# Mutating a minibinder against a DUF4625 domain-containing protein

The target was a DUF4625 domain-containing protein from a Flavobacteriales bacterium.

Target sequence: MKSLKYILVALLLLAFSCKKEEVDPEFRITLKNTTPTNLQEFQENVMVTIEYQHPEGFMGFSDPDYLSLEIHDSRLTNPDFYHLQPLSPPSQTISIQGKINIEIDSPFRFGNGNSETLTYSLRIQDNKSKWSNTVTTPIITVNK

Starting binder sequence: DDLARRLGGQVKVRLRIADGDPVVVIRALRPMSEAEFLREVEAAVAWLKERYGPDAKIEARVARRRGTDRYVAALRVKR

Backbone model:
């Protein structure tokens, strides 16, 4: 039996690897920081810093009715949507990168235990209604 | 919408669903006294009972951010 099956598997792994690492970097975000990750409920907001990259320039919407920031608390069924200020001048179509600081209102326990854990999953939308990849925070502990 | 109109703009209100239970979050937009804030909470409780029935079980938690007069409340309708 020849190693043809191993060659096919190796090609598939290379395709996955190329897809992950060489996926078109059109609209990508990365998680840079989350603080704090251990907090008292109601008392402390969570600051999330992401870095973004957009080959044609990322621009949110000036109109506050367009909600270009999605945040999903892992404990909830549905995500929440927020307005995100435009990240570049609307008259320019250029490659840009930068950082966004996102302040999330202080979480609290939904149950009655002494603590709960959660993550936030975030993605942002460009001015052509296309979403970035999703990033997920480290586990955040919310104490009574 | 209806709750926002009732509360008159001094608080931010958000509705969430946690494990099938409605949760109303009320955050003061400015410093205010506890009594002033509790009137907003009472209005929200009344609104919840109109929506989910007068016998709705509502668990309320009210907190003040330490060192401030900024209040927040979480009102959970238990099913």
């Amino acid at each position: 039996m020849k190693s043809l099956k191993y060659i096919l598997v190796a090609l598939l792994l290379l395709a996955f690897s190329c897809k992950k690492e060489e996926v078109d970097p059109e609209f990508r975000i990365t998680l840079k920081n989350t603080t704090p990750t251990n907090l008292q409920e109601f008392q402390e907001n969570v600051m999330v810093t992401i870095e973004y990259q957009h080959p044609e320039g990322f621009m949110g919407f000036s109109d506050p009715d367009y909600l270009s920031l999605e945040i999903h608390d892992s404990r909830l069924t549905n995500p929440d949507f927020y307005h995100l200020q435009p990240l570049s001048p609307p008259s320019q179509t250029i490659s840009i990168q930068g950082k966004i600081n996102i302040e999330i209102d202080s979480p609290f326990r939904f149950g009655n235990g002494n603590s709960e854990t959660l993550t936030y999953s975030l993605r942002i939308q460009d001015n052509k209604s296309k979403w970035s990849n999703t990033v997920t925070t480290p586990i955040i502990t919310v104490n009574k | 919408d209806d709750l926002a109109r009732r509360l008159g703009g001094q608080v931010k209100v958000r509705l969430r669903i946690a494990d099938g239970d409605p949760v109303v979050v009320i955050r003061a937009l400015r410093p205010m006294s506890e009594a002033e804030f509790l009137r907003e909470v009472e209005a929200a409780v009344a609104w919840l009972k109109e929506r989910y029935g007068p016998d709705a079980k509502i668990e309320a938690r009210v907190a003040r951010r330490r060192g401030t007069d900024r209040y927040v409340a979480a009102l959970r309708v238990k099913r």

All structures and binding outcomes described here were computed rather than measured.

1. L15E+R16D was predicted to improve binding and became the current lead. In the binder's first strand, Arg16 had touched target Leu76 and formed a salt bridge with Asp80. Asp16 stayed against Leu76 and hydrogen-bonded to the target loop at Thr77 and Asn78, while binder Arg14 took over the bridge. This rearrangement plausibly helped, although Glu15, which made no lasting target contact, was not tested separately.

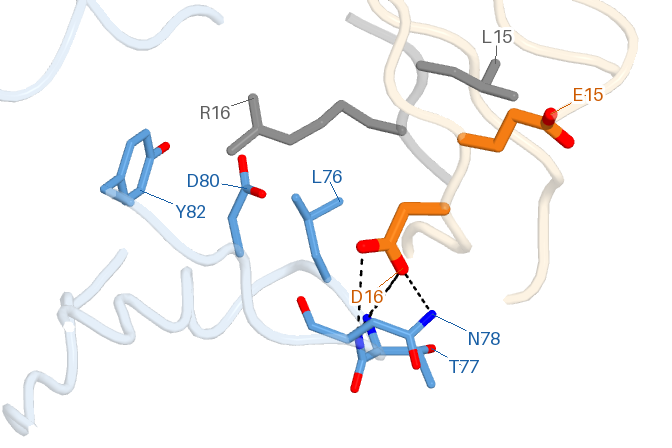
R16D and L15E near target Leu76, Thr77, Asn78 and Asp80, with old side chains gray, new ones orange and target residues blue. Throughout, dashed lines are the polar contacts of just the one model drawn; the discussion ignores those that don't recur across predictions.

2. V25I+R61K was favored by the calculation and carried forward. In the second strand, Val25 had touched target Phe108, and the larger Ile25 also reached Phe110. In the third, Lys61 lost arginine's salt bridge to target Glu41 but bonded to the backbone of Gly111 as well as Arg109. Either the wider hydrophobic contact or the added hydrogen bond could have contributed.

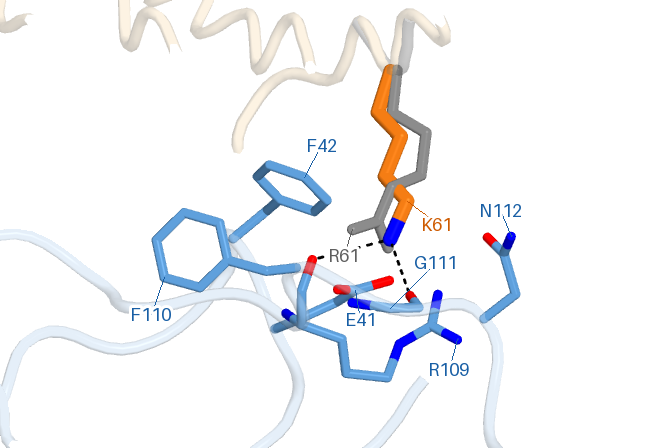
R61K beside target Glu41, Arg109 and Gly111.

3. D1S+R14K+A18V+G67V gave a better predicted binder, which became the current lead. In the first strand, Lys14 kept arginine's contacts and added a hydrogen bond to the backbone of target Pro79, while Val18 offered target Phe110 a larger nonpolar side chain. Loop residue Val67 rested against target Glu44 and Asn45, where glycine had made no stable contact. Position 1 stayed off the interface. No mutation could be credited alone.

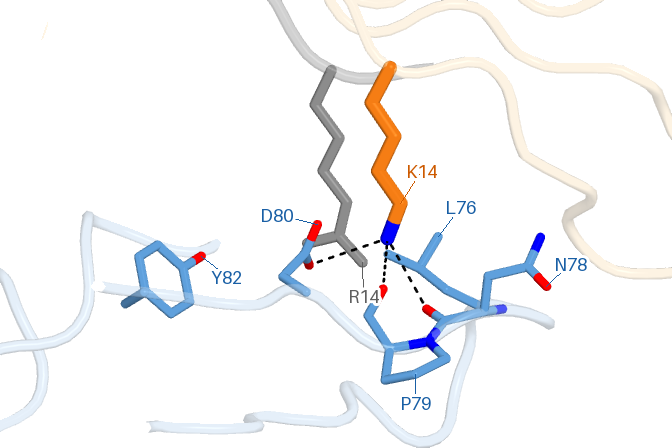
R14K beside target Asn78, Pro79 and Asp80.

4. V72A+R76Y, in the fourth strand, was predicted to be severely damaging and was discarded. Val72 had touched target Phe42 and Phe108, whereas alanine reached only Phe42. Tyr76 preserved arginine's hydrogen bond to the backbone of target Phe110 but removed a positive charge. Thinner coverage of the aromatic patch was a plausible, though unisolated, cause.

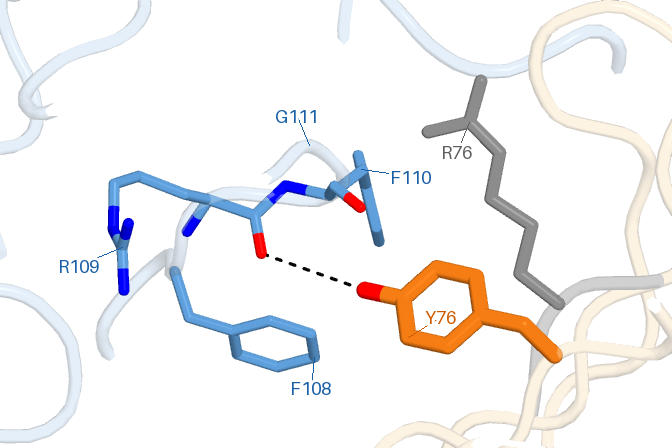
R76Y near target Phe108 through Gly111.

5. The calculation strongly disfavored D16Y+V18S, and the current lead stood. Tyr16 bonded to target Asp80 in place of the backbone of Thr77 and Asn78, and binder Lys14 also lost its bonds to that loop. Small, polar Ser18 only grazed target Phe110, which valine had covered. Both polar and hydrophobic contacts appeared to suffer.

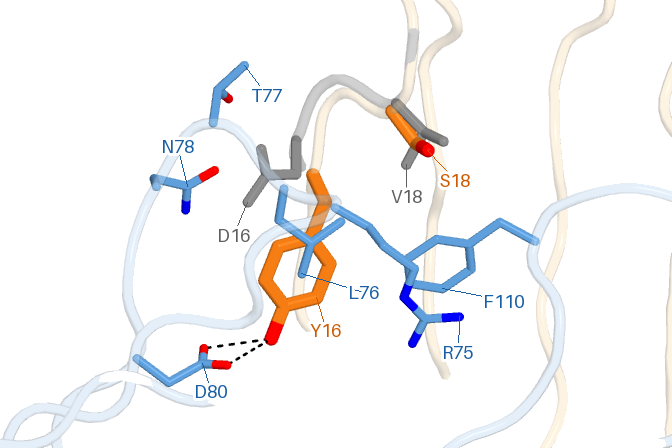
D16Y and V18S near target Leu76, Thr77, Asn78, Asp80 and Phe110.

6. R65F+V67T was predicted to be tolerated, without displacing the current lead. In the third strand, Phe65 exchanged arginine's salt bridge to target Asp105 for contact with Phe42, Ser106 and Phe108. Thr67 lost valine's contact with target Glu44 but hydrogen-bonded to Asn45. The gains and losses may have balanced.

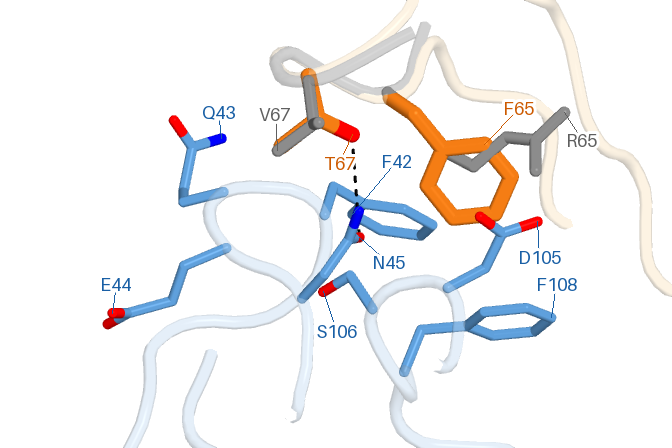
V67T and R65F near target Phe42, Asn45, Asp105 and Phe108.

7. D16N+K61Q+R64Y+R65Y produced a much poorer predicted binder and was dropped. Asn16 lost the bond to the backbone of target Thr77, and Gln61 gave up lysine's backbone bonds and the salt bridge to target Glu41, regained in candidate 3. Tyr65 traded target Asp105 for Phe42, Asn45 and Ser106, while binder position 64 remained marginal. Binder Lys14 also lost contacts, so the cause could not be assigned.

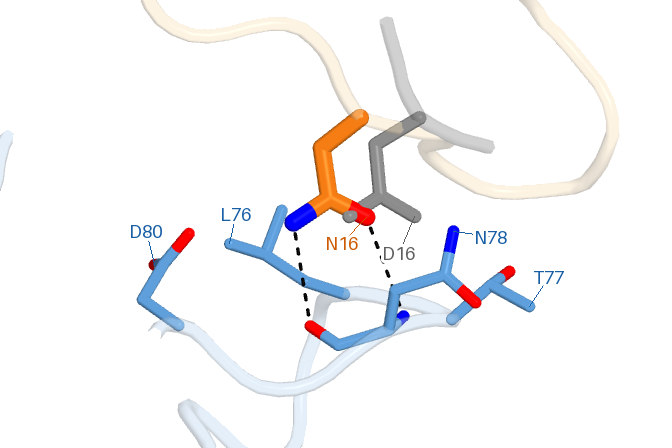
D16N beside target Leu76, Thr77, Asn78 and Asp80.

8. D16N+K61L left predicted binding about unchanged and was not adopted. This time Asn16 retained aspartate's bonds to the backbone of target Thr77 and Asn78, although binder Lys14 lost its own bonds to that loop. Leu61 replaced lysine's polar contacts with packing against target Phe42 and Phe108. Charge therefore seemed dispensable at both mutated positions, given suitable contacts.

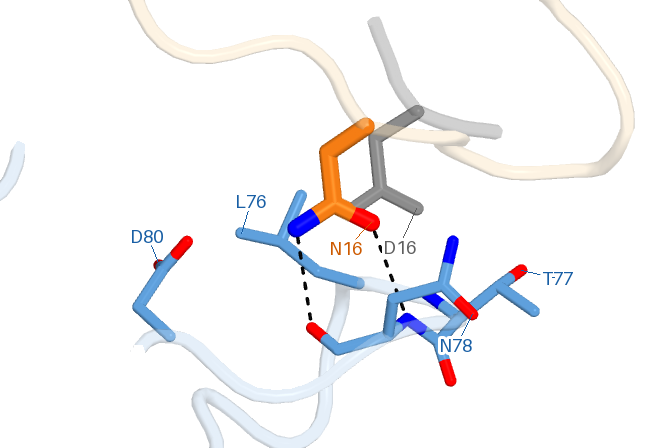
D16N with target Leu76 through Asn78 and Asp80.

9. E59D+T68L was predicted to impair binding and was set aside. In the third strand, Asp59 kept glutamate's hydrogen bond to target Asn112, and binder loop position 68 made no stable contact in either form. Binder Lys61 lost its salt bridge to target Glu41, but the contacts did not clearly explain the result.

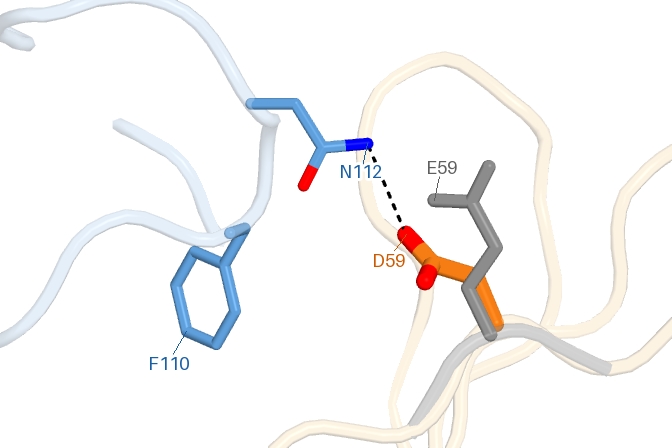
E59D near target Phe110 and Asn112.

10. D16Y+R65K was disfavored by the calculation and not retained. Tyr16 lay against target Leu76, Phe108 and Phe110 without aspartate's backbone bonds, and Lys65 met target Gln43 and Asn45 instead of Asp105. The binder shifted, and its Ile17 lost backbone pairing with target Thr77. New aromatic contacts apparently did not make up for these losses.

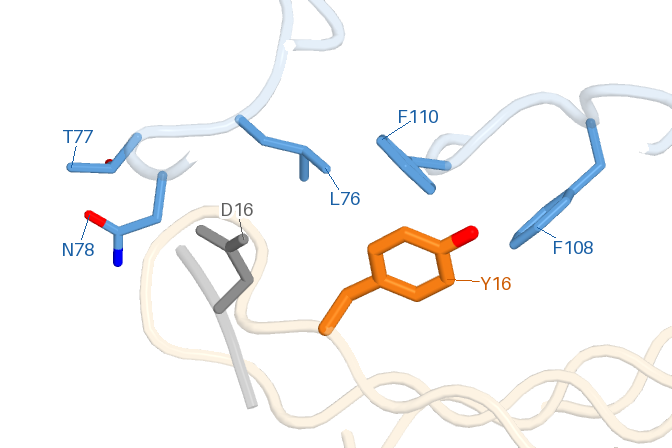
D16Y among target Leu76, Thr77, Asn78, Phe108 and Phe110.

11. K14Y+I17S was predicted to impair binding greatly, so the current lead remained. Ser17 preserved the first strand's backbone pairing with target Thr77. Tyr14, however, only brushed target Asp80, losing lysine's salt bridge and its bonds to Asn78 and Pro79. The missing charge probably mattered, though replacing hydrophobic Ile17 might also have unsettled the binder's fold.

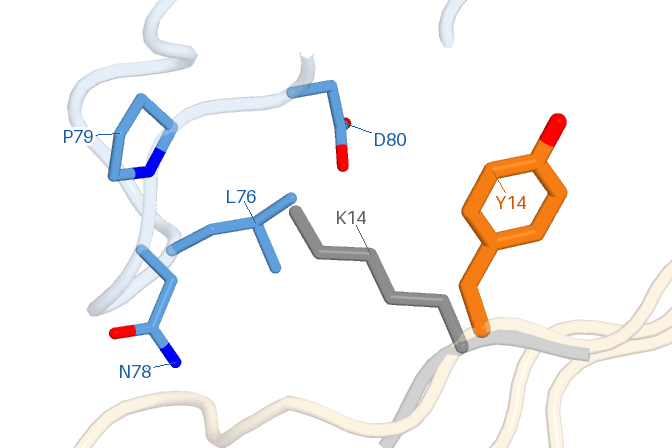
K14Y beside target Asn78, Pro79 and Asp80.

12. V18Y+A63I was a far poorer predicted binder and was rejected. Tyr18 extended beyond target Phe110 to Arg75, Gly111 and Glu116, while third-strand Ile63 touched target Phe42 as alanine had. Binder Arg66 lost its backbone pairing with Phe42, and binder Ile17 lost a bond to target Thr77. The added bulk may have disturbed the neighboring fit.

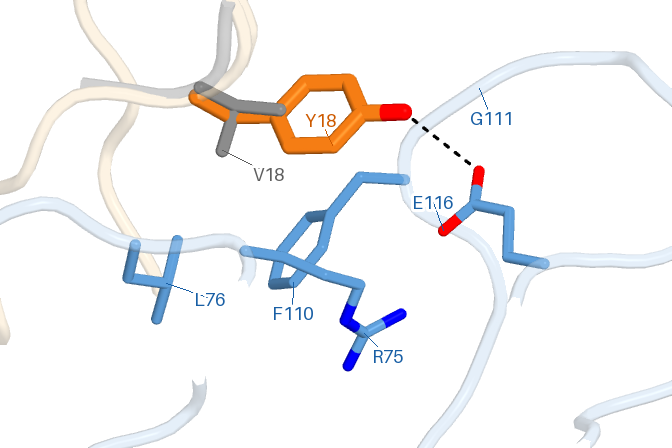
V18Y among target Arg75, Phe110, Gly111 and Glu116.

13. D16H+K61I was strongly disfavored by the calculation and discarded. His16 retained contact with target Leu76 but no bonds to the loop backbone. Ile61 lost lysine's polar contacts and touched target Phe42 without reaching Phe108. Compared with the tolerated D16N+K61L, this suggested a need for the loop bonds, for fuller packing at position 61, or for both.

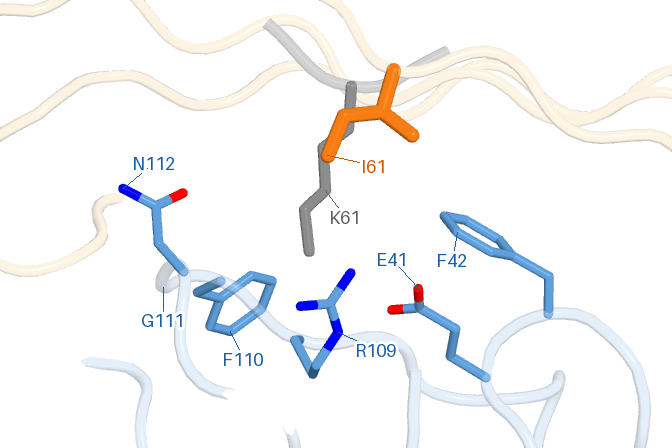
K61I near target Glu41, Phe42, Arg109 and Gly111.

14. K61R+R66A was predicted to be neutral, and the current lead was kept. Arg61 maintained lysine's bonds to the target backbone, losing the Glu41 salt bridge but gaining a bond to Asn112. In the binder loop, Ala66 preserved both backbone pairing with target Phe42 and contact with Gln43, suggesting that neither required a long side chain.

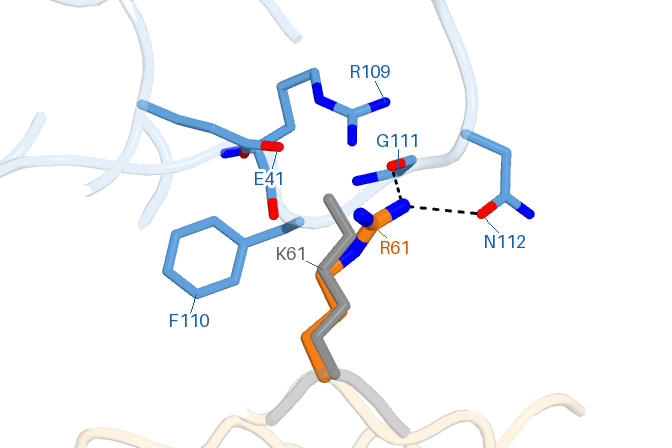
K61R beside target Glu41, Arg109, Gly111 and Asn112.

15. R64L+R65Q was predicted to be tolerated but was not carried forward. Leu64, like arginine, only skimmed target Phe42. Gln65 lost the salt bridge to target Asp105, as did binder Arg27, which implied that charge pairing there contributed little.

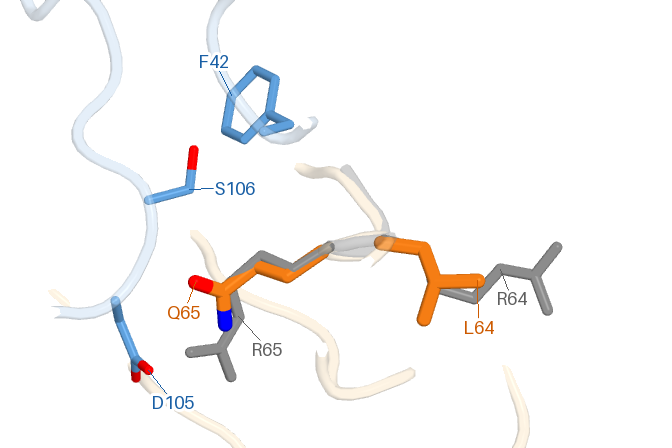
R65Q and R64L near target Phe42, Asp105 and Ser106.

16. R66E+A74L was predicted to be damaging and was dropped. Glu66 kept backbone pairing with target Phe42 but lost contact with Gln43. In the fourth strand, Leu74 reached target Phe110 in addition to Phe108. Crowding by leucine, or an added negative charge near target Glu41 and Glu44, might have been responsible, but the contacts did not settle this.

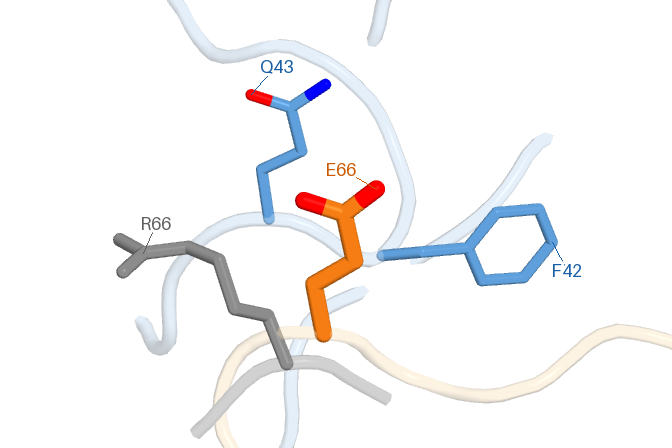
R66E beside target Phe42 and Gln43.

The best design overall was candidate 3, a far better predicted binder than the start, with a confidently modelled interface. It carried D1S+R14K+L15E+R16D+A18V+V25I+R61K+G67V.

Final binder sequence: SDLARRLGGQVKVKEDIVDGDPVVIIRALRPMSEAEFLREVEAAVAWLKERYGPDAKIEAKVARRRVTDRYVAALRVKR

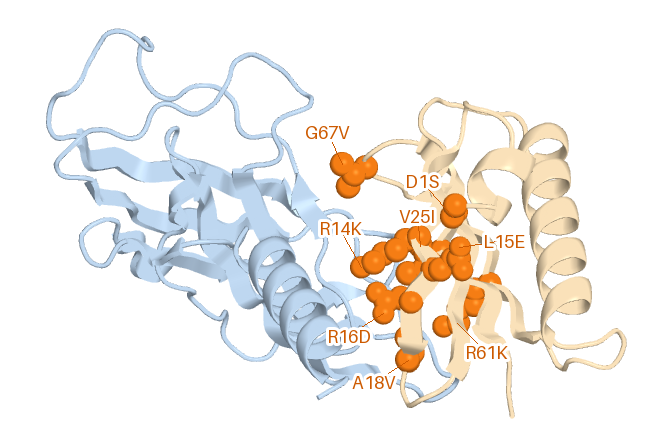
The final complex, with the target pale blue, the binder pale orange and side chains that differ from the start as orange spheres.

Although mutations were always tested in groups, the predictions favored a recognizable pattern. Facing target Leu76 through Asp80, they favored a polar first strand in the binder: lysine at 14 for Asp80, aspartate or possibly asparagine at 16 for the loop backbone, and backbone pairing at Ile17. Over target Phe42, Phe108 and Phe110, they favored modest nonpolar side chains, supplied by binder Val18, Ile25, Ala63, Val72 and Ala74. The backbone of binder residue 66 and the side chain of Val67 engaged the target loop from Phe42 to Asn45.

Binder position 61 accepted lysine or arginine for backbone hydrogen bonds, or leucine for packing, and salt bridges to target Asp105 appeared optional. The predictions disfavored candidates with aromatic residues at binder positions 14, 16 or 18, serine at 17 or 18, glutamine or isoleucine at 61, alanine at 72, or added bulk at 63 or 74.